# Nanobody mutants against a DUF6876 domain-containing protein

The target is a DUF6876 domain-containing protein from Pseudomonadota.

Target sequence: MDSSQLKHNMAQFTGTENYYRHVLSRMKYTDGVQFFAENAGGGAYWFLDIVGTELIEIQQSQPFISIKLRAQDNKADISATDGNDSPLYKRHIEFTDCPDGVWEFYLIDGIMLLTREY

Starting nanobody, numbered sequentially rather than by an antibody scheme: QVQLQESGGGSVQAGGSLKLSCAASGRKKILVDIGWFRQAPGQDREFVATINIPGKTDYADSVKGRFTISRDNAKNTGYLQMNSLKPEDTAVYYCAARVLSRNLRDKSLKYWGQGTQVTVSS

In silico complex, binder last:
């Protein structure tokens, strides 16, 4: 699924019917996040792994985390901020097949969701 | 269950200011939408202001330019700064909120505080 098609399909998720448990952590995620994890390139569960193992621990002191995955030219940068634009996390990804674009998520109360699903 | 507590109410002369706070107690759940409503004796409850988690605000026309809603997501707290108060602002002010639930399509404010009295004398 190319970047334009992925963005279009993700925009359709304005809520969730199900919550899924992340296999490596206590994090849960929504229908929209599952769709991203299954359809971004050959799959983006590696991104959920990073959020669920590295960002979930920040949740205890930061009840709201805004997450951006900036993918370009088979590389990516992950950044996270609090609700006041204060930086909490950065990580560079040397190799990814995630489609080019800025992919936005929230981590709230241990749940990873698309910004339009809350 | 989330319980909401308002504070900062009281009496003030016309032209004065008050700042209301709305804090969640009990289990730690972030307030994803926060709203303020007010009710004067013998009147229906009316909308005052809302703020969502990214910080987008909406105001009743009667308070625009005088009231400012804000939030601190790290403290899980909402605020209503009320300036240039008028006697017609006299009411019980209620904080209301939505928390993240299993049904995210339901956007209604399900949790309400007990209210705090604001009295503006001329």

All structures here are modeled, so every effect on binding is a prediction, not a measurement.

## 1. K29R and S101T

What do two conservative mutations, in CDR1 and CDR3, do to the starting parent?

Result: The pair is predicted to be neutral, and the parent stays. R29 keeps the salt bridge to target D109, and T101 keeps the hydrogen bond to target Y19, a backbone contact that probably depends little on the side chain.

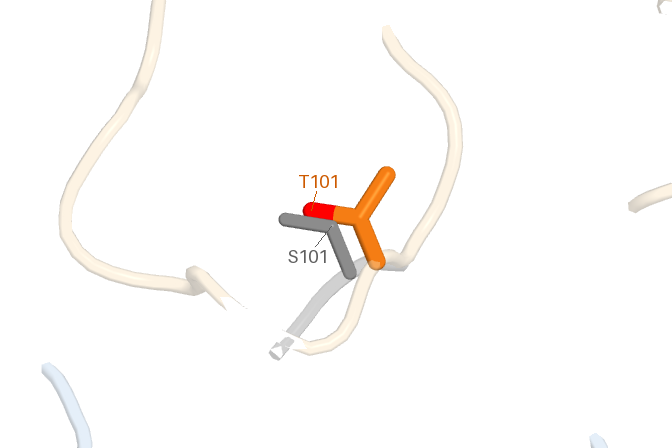
S101T, with the old side chain gray and the new one orange; target residues, blue in other close-ups, are too distant to appear. Here and below, any dashes link polar atoms that lie close in one sampled model; some don't hold up in repeat predictions, and the text doesn't count them.

## 2. L104I, R105T and K107M

How does CDR3 respond to losing two positive charges and reshaping a leucine?

Result: The mutant comes out behind in the prediction. In the parent, L104 rests against target T16 and E117, K107 hydrogen-bonds to the backbone of target Y118, and R105 makes only marginal contact. The mutant cannot be placed reliably, and no single mutation can be blamed.

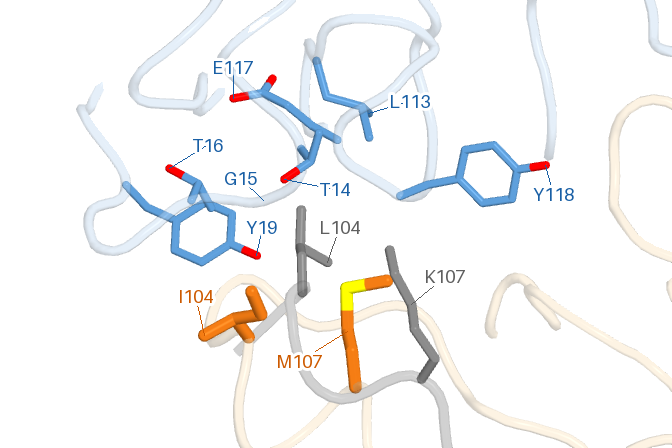
L104I and K107M overlaid on the parent's pose, near target T16, E117 and Y118.

## 3. I30L and N52D

What happens with leucine at position 30 in CDR1 and an acid in CDR2?

Result: The calculation favors this mutant, which becomes the parent. L30 keeps isoleucine's nonpolar contacts with target P63, F64 and I108 and adds a backbone hydrogen bond to target D109. D52 hydrogen-bonds to target Y118 just as asparagine does. The added bond may explain the gain, though neither mutation is tested alone.

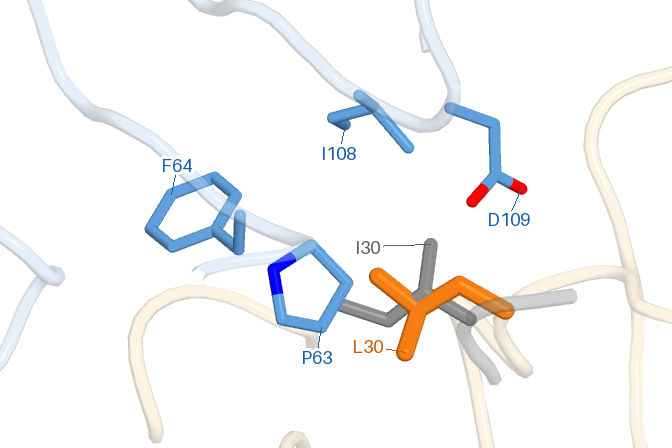
I30L beside target P63, F64, I108 and D109.

## 4. L30I and P54V

Does it matter if isoleucine returns while a CDR2 proline becomes valine?

Result: The predicted effect is about neutral, and the parent is retained. The binder does adopt a different pose: I30 leaves leucine's patch and only grazes target Y19, L113, E117 and Y118, while residue 54 moves from target Y118 to target Y19 and K28. Similar outcomes can conceal different interfaces.

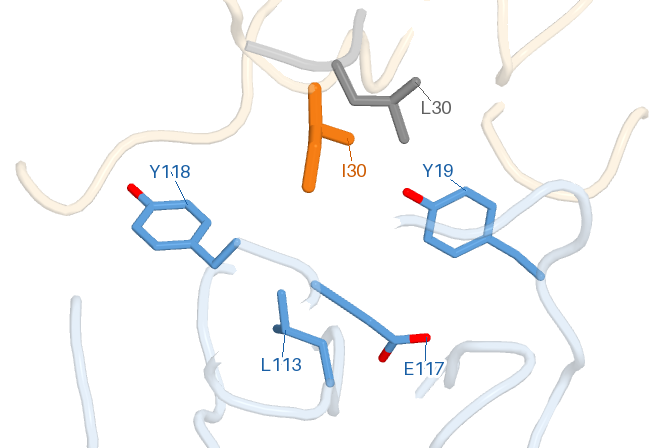
L30I with the parent overlaid on the mutant's pose, near target Y19, L113, E117 and Y118.

## 5. V32L, R98I and K107Q

What follows from enlarging V32 and neutralizing two CDR3 residues?

Result: The combination is expected to hurt badly. The parent meets target Y118 through packing by V32, a light touch from R98 and the K107 hydrogen bond. Disturbing all three together may be why the mutant has no dependable pose.

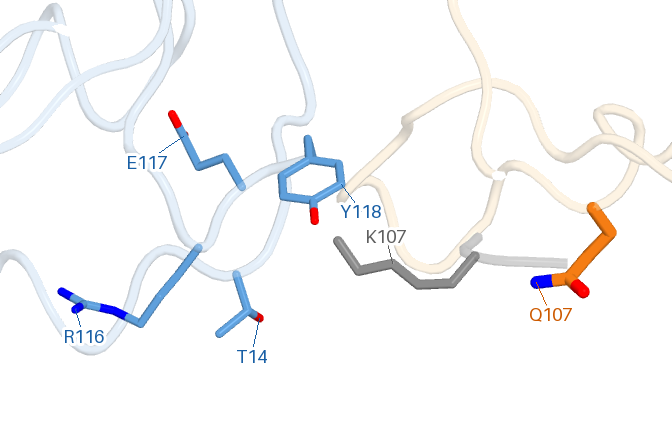
K107Q overlaid on the parent's pose, near target T14, R116, E117 and Y118.

## 6. R98W, L100W and R105T

How do two tryptophans and a threonine fare in CDR3?

Result: They are strongly disfavored by the calculation. In the parent, L100 lies against target I108, R98 skims target Y118, and R105 forms a salt bridge with target E17. Threonine cannot make that bridge and the large rings may crowd the interface, but the mutant's placement is too uncertain to tell.

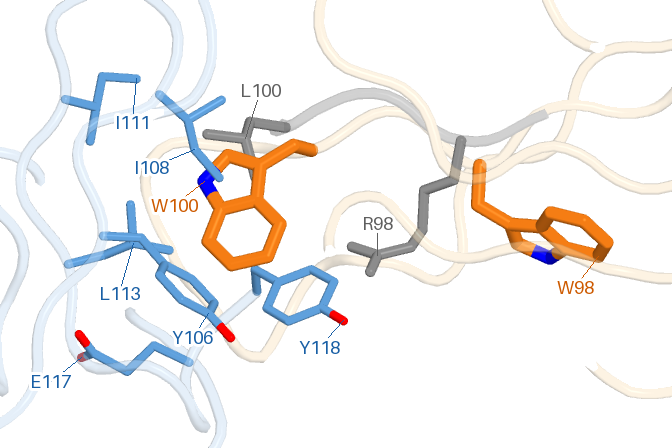
L100W and R98W overlaid on the parent's pose, near target I108, I111, L113 and Y118.

## 7. D52Y

What if tyrosine replaces the aspartate at position 52?

Result: This single mutation is predicted to be beneficial and is carried forward. Y52 gives up aspartate's hydrogen bond to target Y118 and hardly contacts it, but binder D33 now supplies such a bond. The benefit may be indirect, since the new ring makes little contact itself.

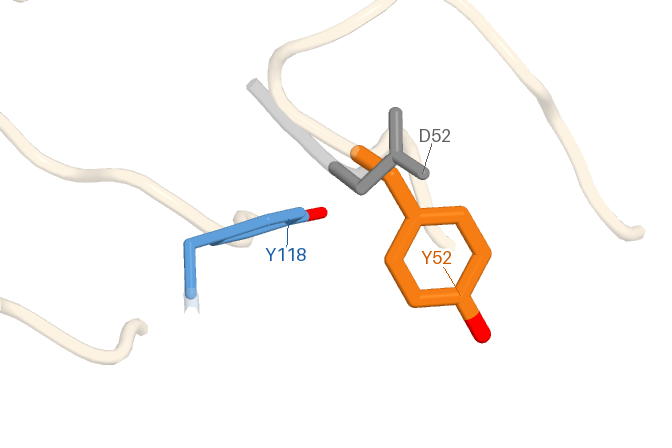
D52Y beside target Y118.

## 8. L30I, Y52D and R102G

How do two reversions combine with a glycine in CDR3?

Result: The mutant falls behind in the prediction. I30 lacks leucine's packing against target F64 and its backbone bond to target D109. D52 and G102 take over hydrogen bonds to target Y118 and Y19 from binder D33 and S101. Binder V32 loses target I108, while P54 gains target Y106. A poorer fit at position 30 is plausible, but the mutant also undoes the favorable D52Y.

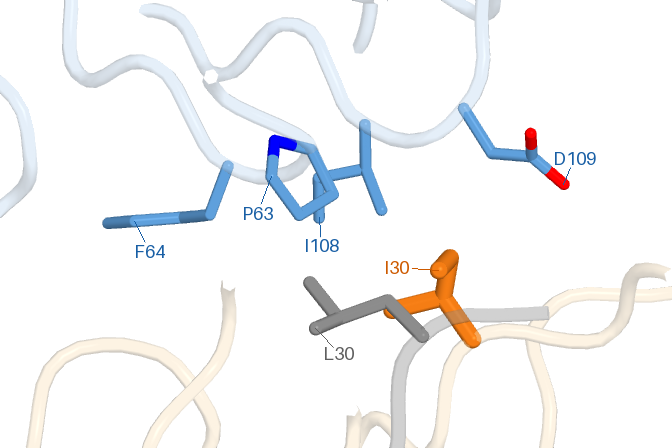
L30I beside target P63, F64, I108 and D109.

## 9. K29S and Y52N

What is the effect of smaller polar residues at these two positions?

Result: The pair is predicted to be deleterious. Both before and after, residue 29 only brushes target D109 and residue 52 only brushes target Y118, so their contacts explain little. Binder R98 stops packing against target Y118, which may contribute.

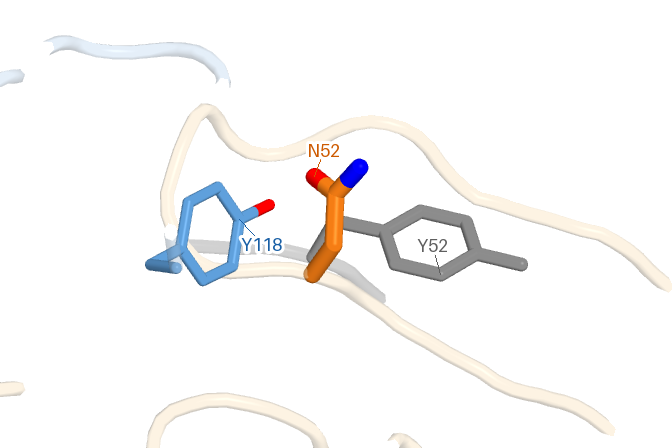
Y52N beside target Y118.

## 10. I53F and L104T

What happens when I53 becomes aromatic and L104 becomes polar?

Result: The mutant comes out far behind in the prediction, with no trustworthy pose. The parent's I53 sits against target F64 and Y118, and its L104 against target G15, T16 and E117. Phenylalanine may be too bulky at the first site, or threonine too small at the second.

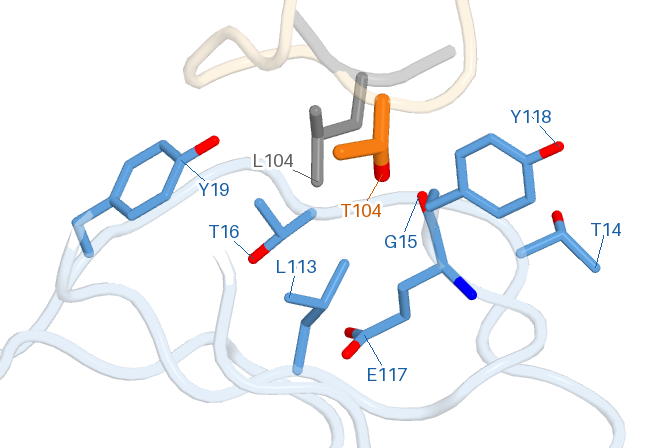
L104T overlaid on the parent's pose, near target G15, T16, Y19 and E117.

## 11. L100G and L104F

How does removing one CDR3 side chain and enlarging another turn out?

Result: The calculation heavily disfavors it and finds no convincing placement. Glycine removes the side chain that contacts target I108, I111 and Y118, a likely cost. Residue 104, which in the parent meets target G15, T16 and E117, changes too, so this mutant cannot separate the effects.

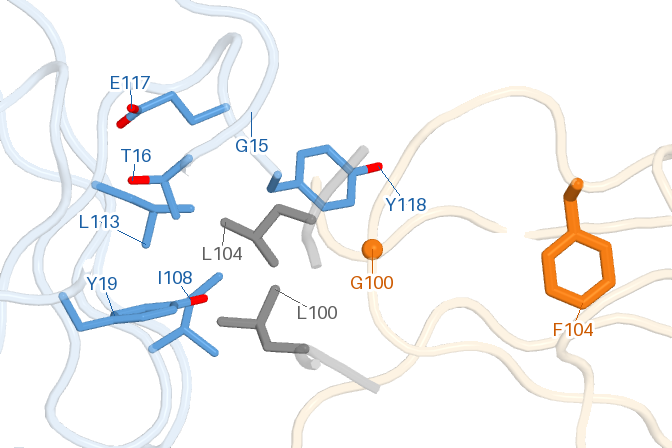
L104F and L100G overlaid on the parent's pose, near target G15, T16, I108 and Y118.

## 12. L30F and Y52N

What comes of adding a ring at position 30 and removing one at 52?

Result: The pair is expected to help, and this mutant becomes the parent. F30 keeps leucine's contacts with target P63, F64 and I108 and the bond to target D109; a ring plausibly suits this nonpolar patch. Residue 52 remains marginal. Binder I53 and L100 gain packing against target Y106 and L113, respectively, and framework D72 hydrogen-bonds to target N84. Meanwhile, binder V32 loses target I108, and D33 and P54 lose target Y118.

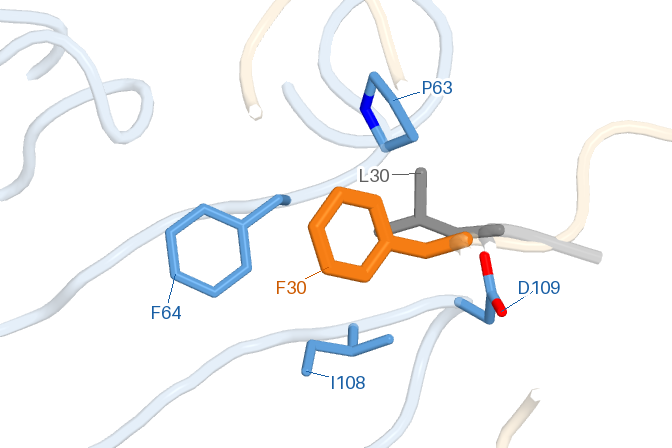
L30F beside target P63, F64, I108 and D109.

## 13. K28F, L100Y and R102I

How does the binder fare with two more aromatics and an isoleucine?

Result: The set is predicted to be strongly deleterious and leaves the pose uncertain. In the parent, binder K28 scarcely reaches target D109, and R102 lies near a like charge, the target's own K28. Neither looks valuable, so suspicion falls on tyrosine fitting poorly where L100 meets target I108, I111 and L113.

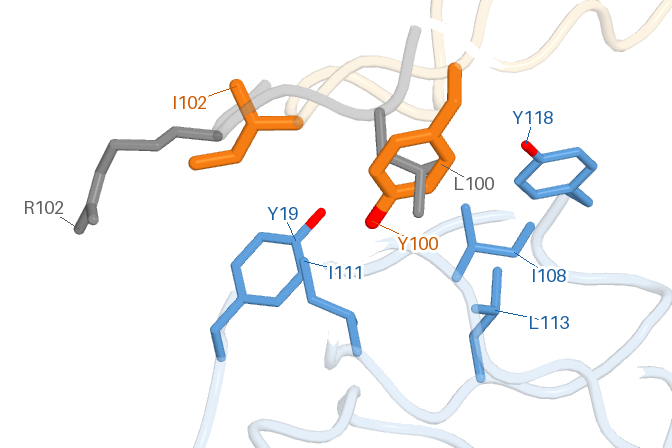
L100Y and R102I with target Y19, I108, I111, L113 and Y118.

## 14. F30N

What does a small amide do at position 30?

Result: It is expected to hurt severely. Asparagine is a poor substitute for a ring against nonpolar target P63, F64 and I108, which probably explains why no reliable pose emerges.

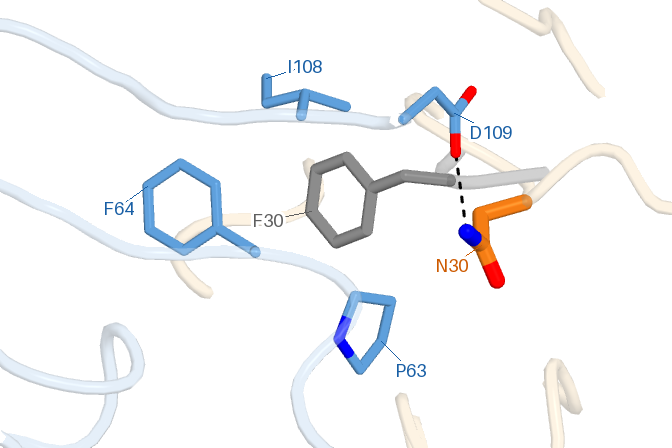
F30N with target P63, F64, I108 and D109.

## 15. R98F

What if phenylalanine replaces this CDR3 arginine?

Result: The mutant lands far behind in the prediction. R98 packs against target Y118, whereas F98 has no consistent target contact. Binder L100 loses target L113, and K107 loses its bond to the target Y118 backbone, suggesting that arginine helps position CDR3. New contacts to target Y118 from D33, N52 and P54 apparently do not compensate.

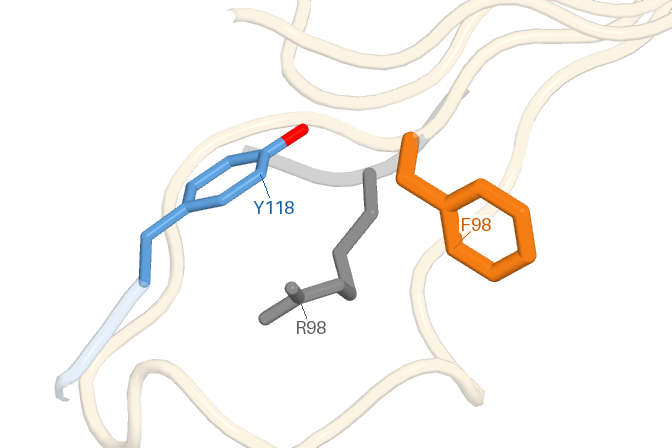
R98F beside target Y118.

## 16. K28S, K29S and L104F

How do two CDR1 serines combine with phenylalanine at position 104?

Result: The mutant comes out ahead in the prediction and is kept. The two lysines only graze target D109, so little contact is sacrificed. Where L104 meets target T16 and Y19, F104 lies along the target loop at G15, T16 and E17. Binder N76 gains target P63 and L100 gains target Y118, although I53 loses a backbone bond to that tyrosine. Credit cannot be divided, but the tolerance of F104 points to L100G as the problem in mutant 11.

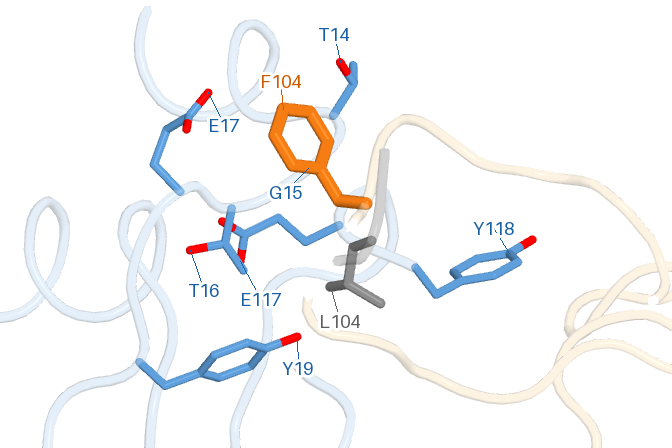
L104F beside target G15, T16, E17 and Y19.

## What the predictions favor

Mutant 16 is the best design overall, predicted to be far ahead of the start. It carries K28S, K29S, I30F and L104F, with position 52 back at asparagine.

Final sequence: QVQLQESGGGSVQAGGSLKLSCAASGRSSFLVDIGWFRQAPGQDREFVATINIPGKTDYADSVKGRFTISRDNAKNTGYLQMNSLKPEDTAVYYCAARVLSRNFRDKSLKYWGQGTQVTVSS

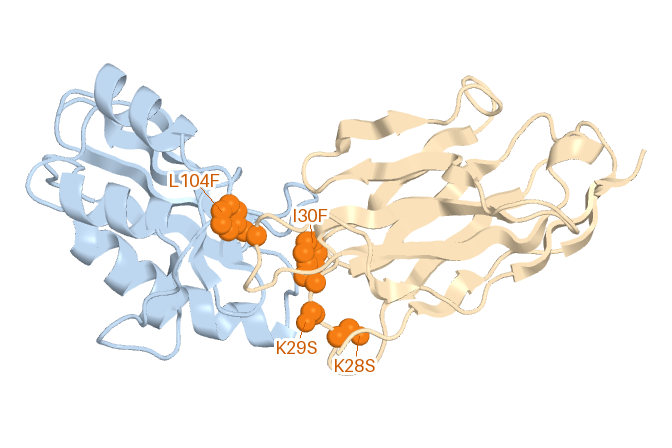
The final complex, with the target pale blue, the binder pale orange and side chains that differ from the start as orange spheres.

The predictions favor a large nonpolar residue at binder position 30, covering target P63, F64 and I108, with a backbone bond to target D109. The best design also has aliphatic I53 against target F64, Y106 and Y118, L100 against the target strands at I108 and L113, and aromatic F104 along the G15 to E17 loop.

Target Y118 is a hub, contacted also by binder V32, N52 and K107. Keeping R98 is favored, and the best design retains K107 for its hydrogen bond and R105 for its salt bridge to target E17. The CDR1 lysines appear dispensable in this setting.

The calculation disfavors a small polar residue at 30 and phenylalanine at 98. On the less direct evidence of combined mutations, it also disfavors glycine or aromatics at 100, phenylalanine at 53 with threonine at 104, and removing the charges at 105 and 107.